Researcher: The target is a bacterial four helix bundle protein: MHVNKLEDLIVWQEAKKLLIDVYSLTKKFPADEKYNLVKHIKECARNIPGNIAEGFGRFHYQDSARFYRIARGSLNELKSDIYCSLDLSYIDKADFENISKQVEYVGKLLNGTVRSLNKFNTNH

The starting design is a 71-residue minibinder: MLTREDQMKLQLFMLIVLKSGVLTEDQLVKVTDSPEGRKAIKDFVKEIKDEDKFEEKAKNLGKKLKKRFGL

Where does it sit?

Modeller: Binder helix 1 lies across the target's N-terminal residues, its F56 to Y61 stretch and its C-terminal helix, which binder helices 2 and 3 also meet. All structures and outcomes here are computed, not measured. Each variant is compared with the template, the best design so far.

Researcher: Binder E51, in a loop, only grazes target M1, H2 and V3. What does E51K do?

Modeller: It ranks about the same, so the template stays. Lysine merely brushes target M1, V3 and N4, probably too loosely for its charge to matter.

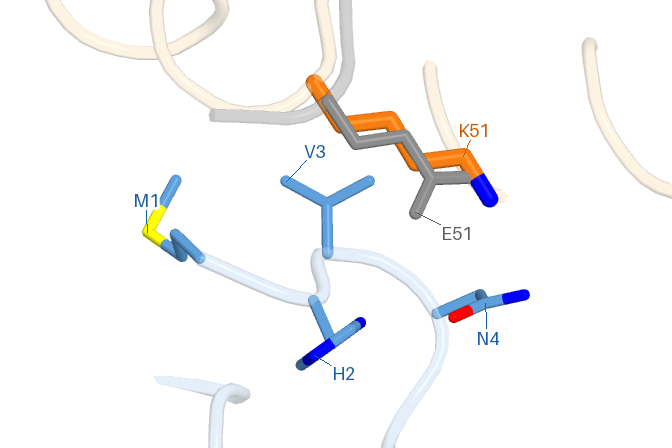
E51K near target M1, H2, V3 and N4, with the old side chain gray, the new one orange and target residues blue. Here and below, any dashes link polar atoms that lie close in one sampled model; the text counts only contacts that most of the models share.

Researcher: In helix 1, K9 rests on target V3, and L18 on target L109 and G112. What about K9E with L18A?

Modeller: The pair ranks worse and is dropped. No reliable binding arrangement emerges. Shortening the leucine may remove useful hydrophobic contact, but the charge reversal could also be responsible.

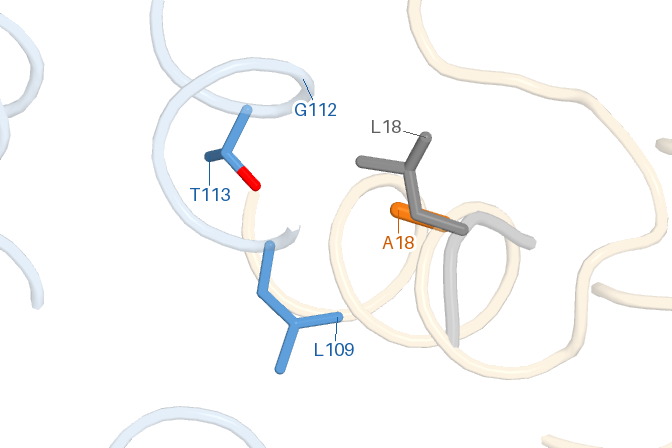
L18A beside target L109, G112 and T113.

Researcher: Q7, in helix 1, lies against target Y61 and hydrogen bonds to its backbone. How does Q7F fare?

Modeller: It comes out ahead in the prediction and becomes the template. Phenylalanine nestles among target R58, F59, H60, Y61, S64 and L117, while binder Q11 gains a hydrogen bond to the target F56 backbone. Covering this aromatic-rich patch seems to outweigh the bond given up.

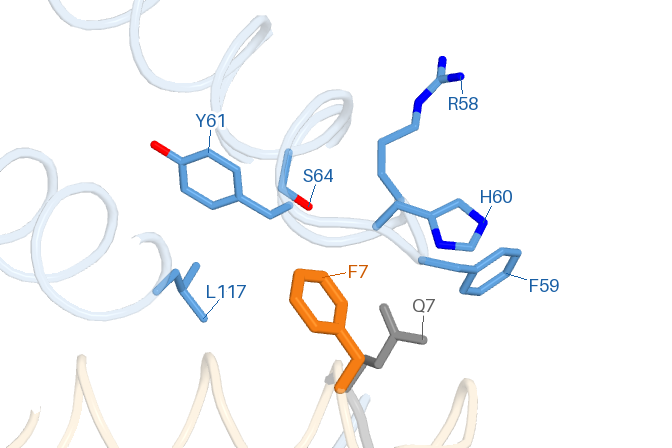
Q7F among target R58, F59, H60, Y61, S64 and L117.

Researcher: Further along helix 1, M14 touches target T113, S116 and F120. And M14Y?

Modeller: That ranks far worse, with no dependable placement of the binder, so methionine stays. Tyrosine's hydroxyl may be hard to accommodate here, though there are no contacts to confirm it.

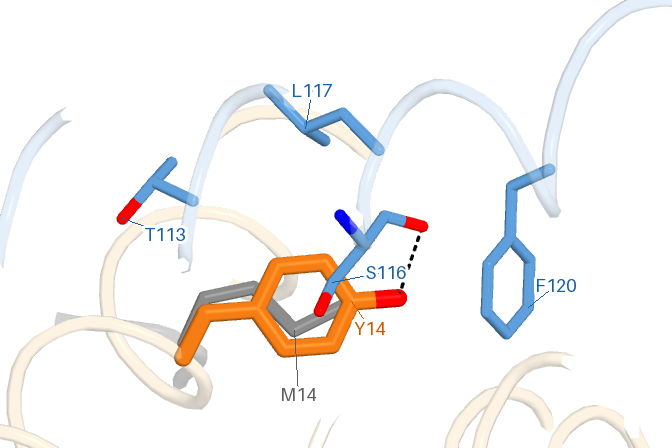
M14Y beside target T113, S116, L117 and F120.

Researcher: K19, in helix 1, meets target I10 and Y105. What happens with K19E?

Modeller: It ranks better and is carried forward. Glutamate keeps target I10 and loses Y105, which does not explain the gain. Perhaps a long, positive side chain suits this largely hydrophobic spot poorly.

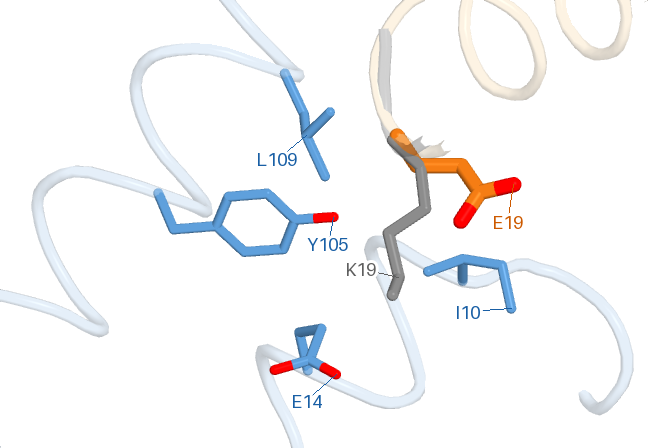
K19E near target I10, E14, Y105 and L109.

Researcher: R4, early in helix 1, leans on target F59. What about R4I?

Modeller: The variant comes out behind in the prediction, and arginine stays. Isoleucine still touches target F59, so the contacts say little. Arginine's flat, charged tip may be a better partner for the ring.

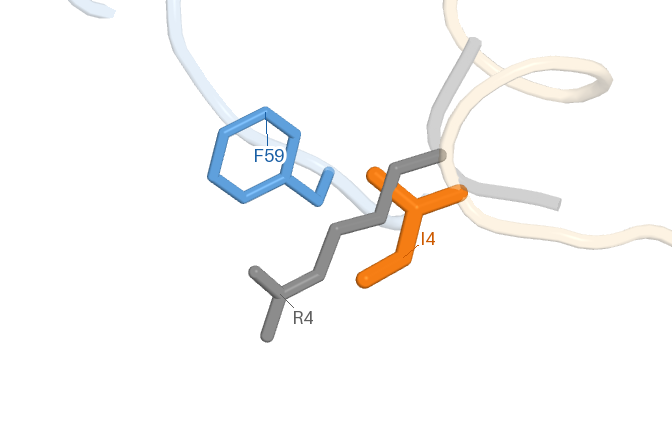
R4I next to target F59.

Researcher: M8 in helix 1 touches target N4, F56 and F59, and T32 in helix 2 touches target S116, K119 and F120. How do M8Q and T32S do together?

Modeller: They rank better, and both enter the template. Glutamine keeps target F59 and hydrogen bonds to the F56 backbone, while serine retains threonine's partners. The new bond may help, but neither substitution can be credited separately.

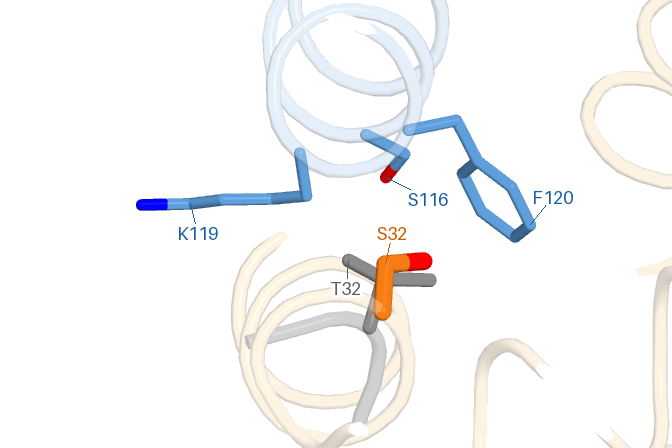
T32S against target S116, K119 and F120.

Researcher: L28, in helix 2, sits against target S116. What does L28Y give?

Modeller: It comes out far behind in the prediction and is discarded. Tyrosine hydrogen bonds to target S116, but binder L10 and Q11 lose target L117, and binder M14 loses target T113. The bulky ring probably disturbs the seating of helix 1.

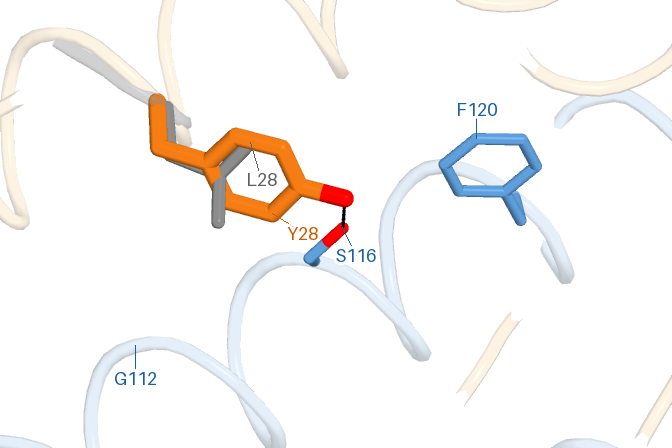
L28Y near target G112, S116 and F120.

Researcher: In the current template, E19 contacts target I10 and L109. Suppose it reverts, with E19K?

Modeller: That ranks worse, so glutamate stays. Lysine touches only target I10, and binder E25 loses its hydrogen bond to target N111. This supports the idea that lysine is a poor fit here.

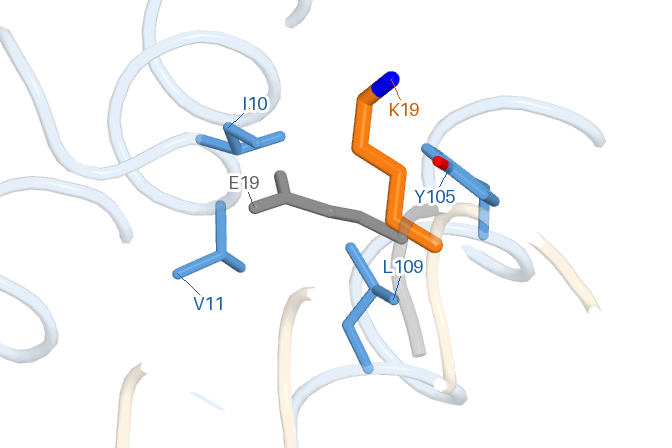
E19K near target I10, V11, Y105 and L109.

Researcher: In helix 1, Q11 touches target F56, Y68 and L117, hydrogen bonding to Y68 and the backbones of F56 and R58. Binder I16 has no lasting target contact. What about Q11M with I16F?

Modeller: The pair ranks worse and is not kept. Methionine preserves the packing but none of those hydrogen bonds, and phenylalanine finds no steady partner. Losing the amide is a plausible cause, although I16F could contribute.

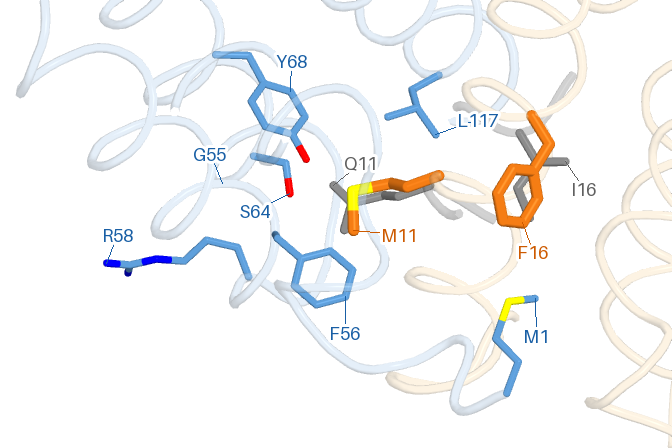
Q11M and I16F, with target M1, G55, F56, R58, S64, Y68 and L117.

Researcher: E25, in helix 2, lies over target G112, hydrogen bonds to N111 and forms a salt bridge with R115. How does E25M compare?

Modeller: It comes out behind in the prediction, so glutamate remains. Methionine still touches target N111 and G112, but the hydrogen bond and salt bridge vanish. Target R115 apparently favors an acidic partner.

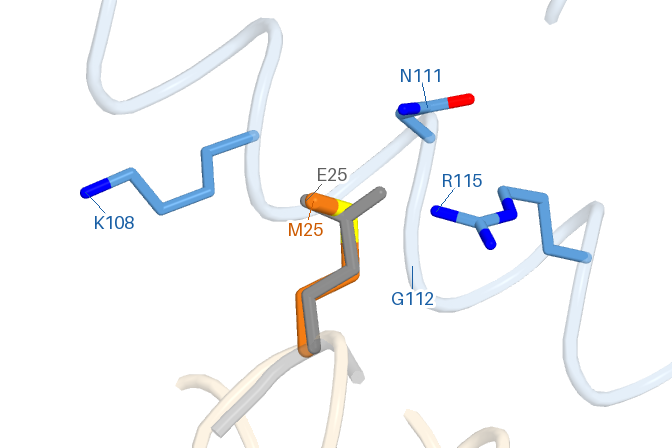
E25M beside target K108, N111, G112 and R115.

Researcher: R38, in helix 3, reaches target F120 and N123. And R38Y?

Modeller: This ranks worse, leaving the template unchanged. Tyrosine keeps target F120 but loses N123. A flexible, charged side chain may better suit the target's polar tail.

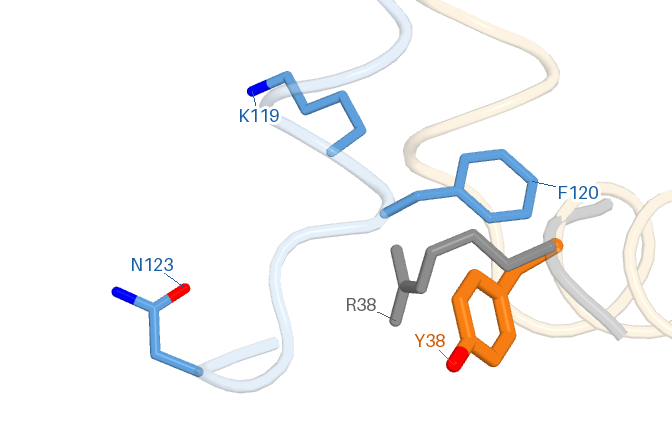
R38Y near target K119, F120 and N123.

Researcher: What if R38Y comes with D52Y? Binder D52 is a loop residue that only skims target H2.

Modeller: That variant also ranks worse and is dropped. Binder Y38 now touches target F120, N123 and H124, hydrogen bonding to H124. Binder Y52 touches target M1 and H2, hydrogen bonding to H2, while binder S32 loses target F120. Extra contacts with chain ends, which are often mobile, may be worth little.

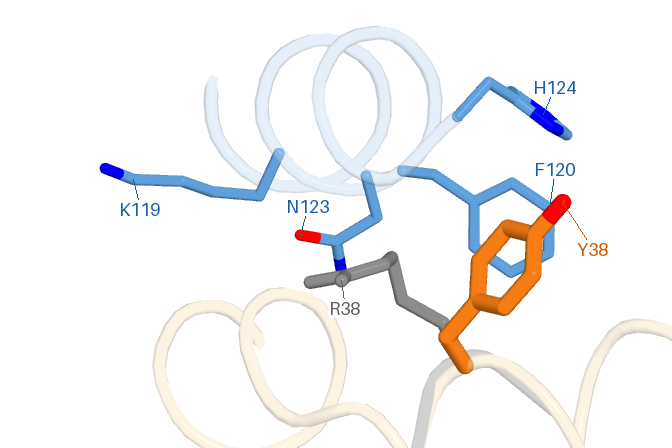
R38Y with target K119, F120, N123 and H124.

Researcher: Back to binder E19, against target I10 and L109. What does E19A do?

Modeller: It comes out ahead in the prediction and becomes the template. Alanine keeps both contacts, and its backbone hydrogen bonds to target Y105. So negative charge is not required. A small, helix-favoring residue may simply settle closer than lysine or glutamate.

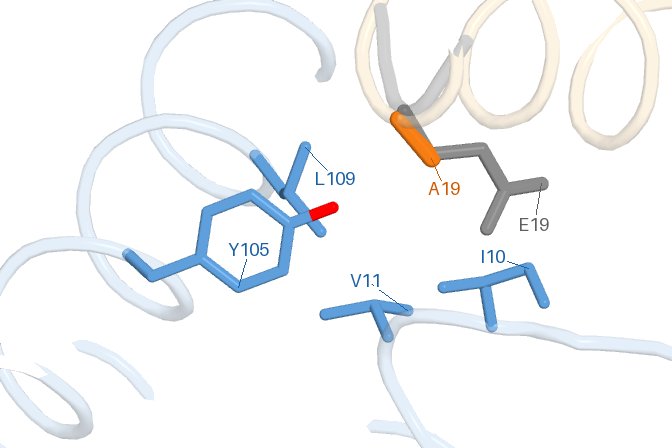
E19A near target I10, V11, Y105 and L109.

Researcher: Binder Q11 now lies against target F56 and Y68, hydrogen bonding to S64, Y68 and the F56 backbone. How about Q11H?

Modeller: It ranks far worse, and glutamine stays. Histidine keeps the bond to target Y68 and touches L117, but loses the other bonds, and binder A19 loses its bond to target Y105. A rigid ring probably cannot match the flexible amide's geometry.

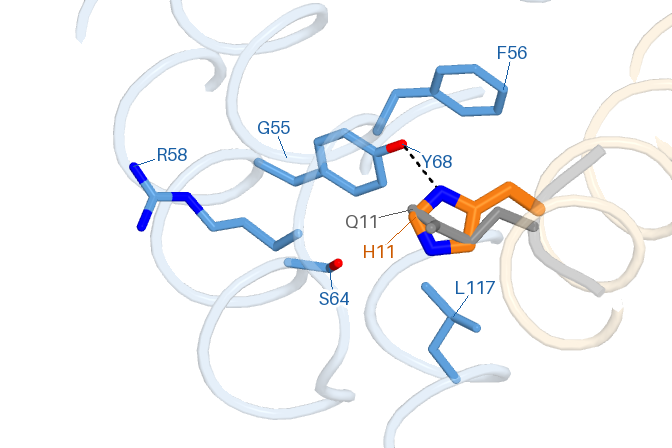
Q11H among target G55, F56, R58, S64, Y68 and L117.

Researcher: Binder M14 now touches target S116, L117 and F120, and binder S32 touches target S116, K119 and F120. What about M14F with S32T?

Modeller: They come out about level in the prediction, so neither is adopted. Phenylalanine adds target T113, and threonine keeps serine's partners. A ring appears tolerable at 14, at least in this setting, hinting that tyrosine's hydroxyl was the earlier difficulty.

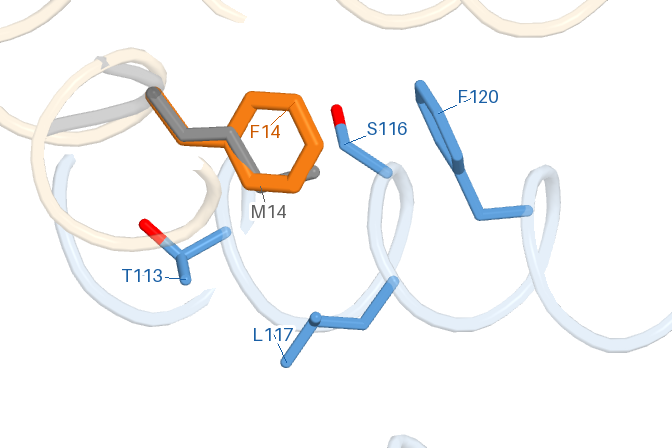
M14F against target T113, S116, L117 and F120.

Researcher: Binder F7 sits among target R58, F59, H60, Y61, S64 and L117. What happens with F7W?

Modeller: Tryptophan ranks worse, so phenylalanine is retained. The larger ring hydrogen bonds to target S64 but loses R58, and binder L10 slips off target Y61. It may be slightly too big for the patch.

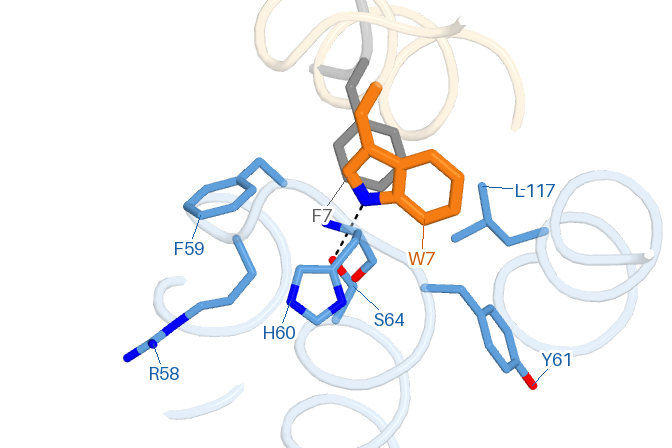
F7W among target R58, F59, H60, Y61, S64 and L117.

Researcher: In helix 1, L12 hardly reaches target D8, L9 and F56, while L15 touches target L9, V11 and L109. How do L12I and L15V fare together?

Modeller: The pair ranks better and joins the template. Isoleucine fits against target V3, N4, D8, L9 and F56, and valine against target L9, I10 and V11. Binder Q11 gives up its bonds to target F56 and S64, so those are not indispensable. Closer packing on the target's N-terminal region may compensate, though the two substitutions cannot be separated.

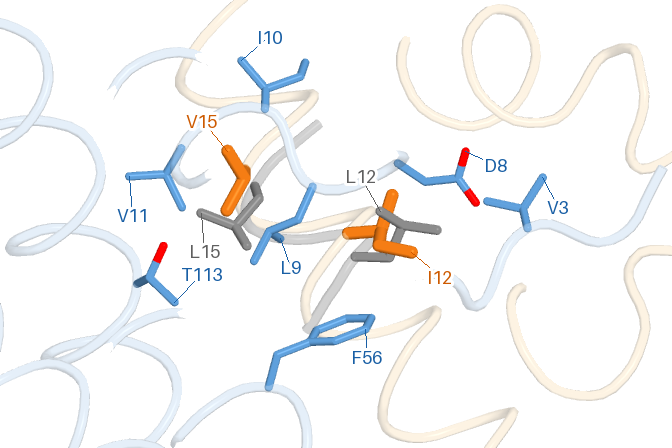
L12I and L15V, with target V3, D8, L9, I10, V11, F56 and T113.

Researcher: Binder Q8 now rests on target N4 and F56. And Q8R?

Modeller: It ranks about the same, and glutamine stays. Arginine keeps both contacts and adds a hydrogen bond to the target N4 backbone, without evident benefit. Either long polar side chain seems acceptable.

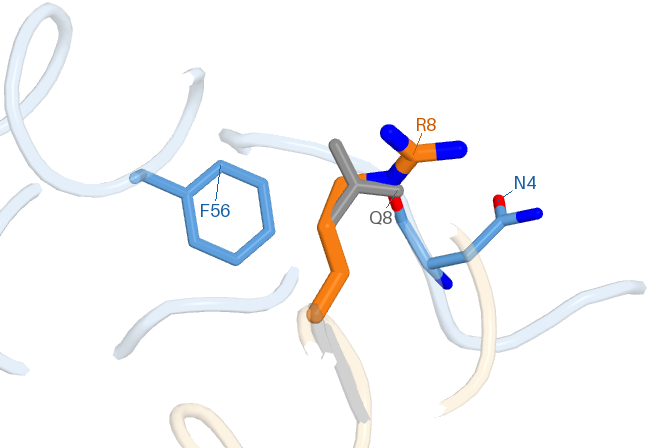
Q8R beside target N4 and F56.

Researcher: Which design is best overall?

Modeller: The one carrying Q7F, M8Q, L12I, L15V, K19A and T32S. It ranks far better than the start, with a confidently predicted interface: MLTREDFQKLQIFMVIVLASGVLTEDQLVKVSDSPEGRKAIKDFVKEIKDEDKFEEKAKNLGKKLKKRFGL

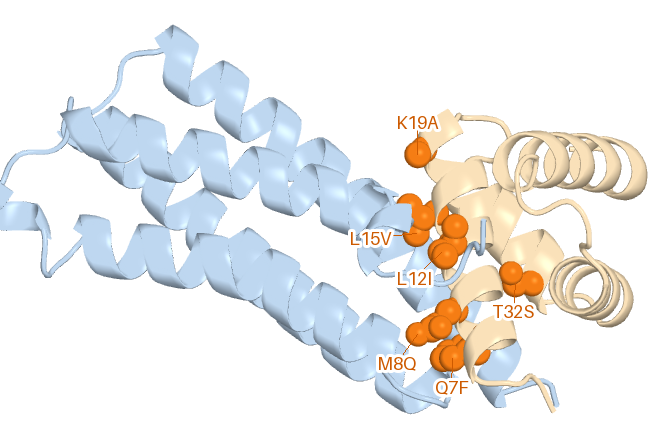
The final complex, with the target pale blue, the binder pale orange and side chains that differ from the start as orange spheres.

Researcher: What does this target want from a binder?

Modeller: The predictions favor an interface carried mainly by binder helix 1. They prefer phenylalanine at 7 for the patch around target Y61, glutamine at 11 to hydrogen bond with target Y68, and alanine at 19 beside target I10 and Y105. Isoleucine at 12 and valine at 15, as a pair, suit the target's N-terminal region. Methionine at 14 and leucine at 18 supply hydrophobic contact with its C-terminal helix.

Around that core, they favor glutamate at binder position 25 facing target R115, leucine at 28 against target S116, and arginines at 4 and 38 beside target F59 and F120. Binder positions 8, 32 and 51 look more permissive.

The predictions argue against tyrosine at binder positions 14, 28 or 38, tryptophan at 7, histidine at 11, lysine at 19 and losing the acid at 25. An added hydrogen bond alone is no guide, since several variants gain one and still rank worse.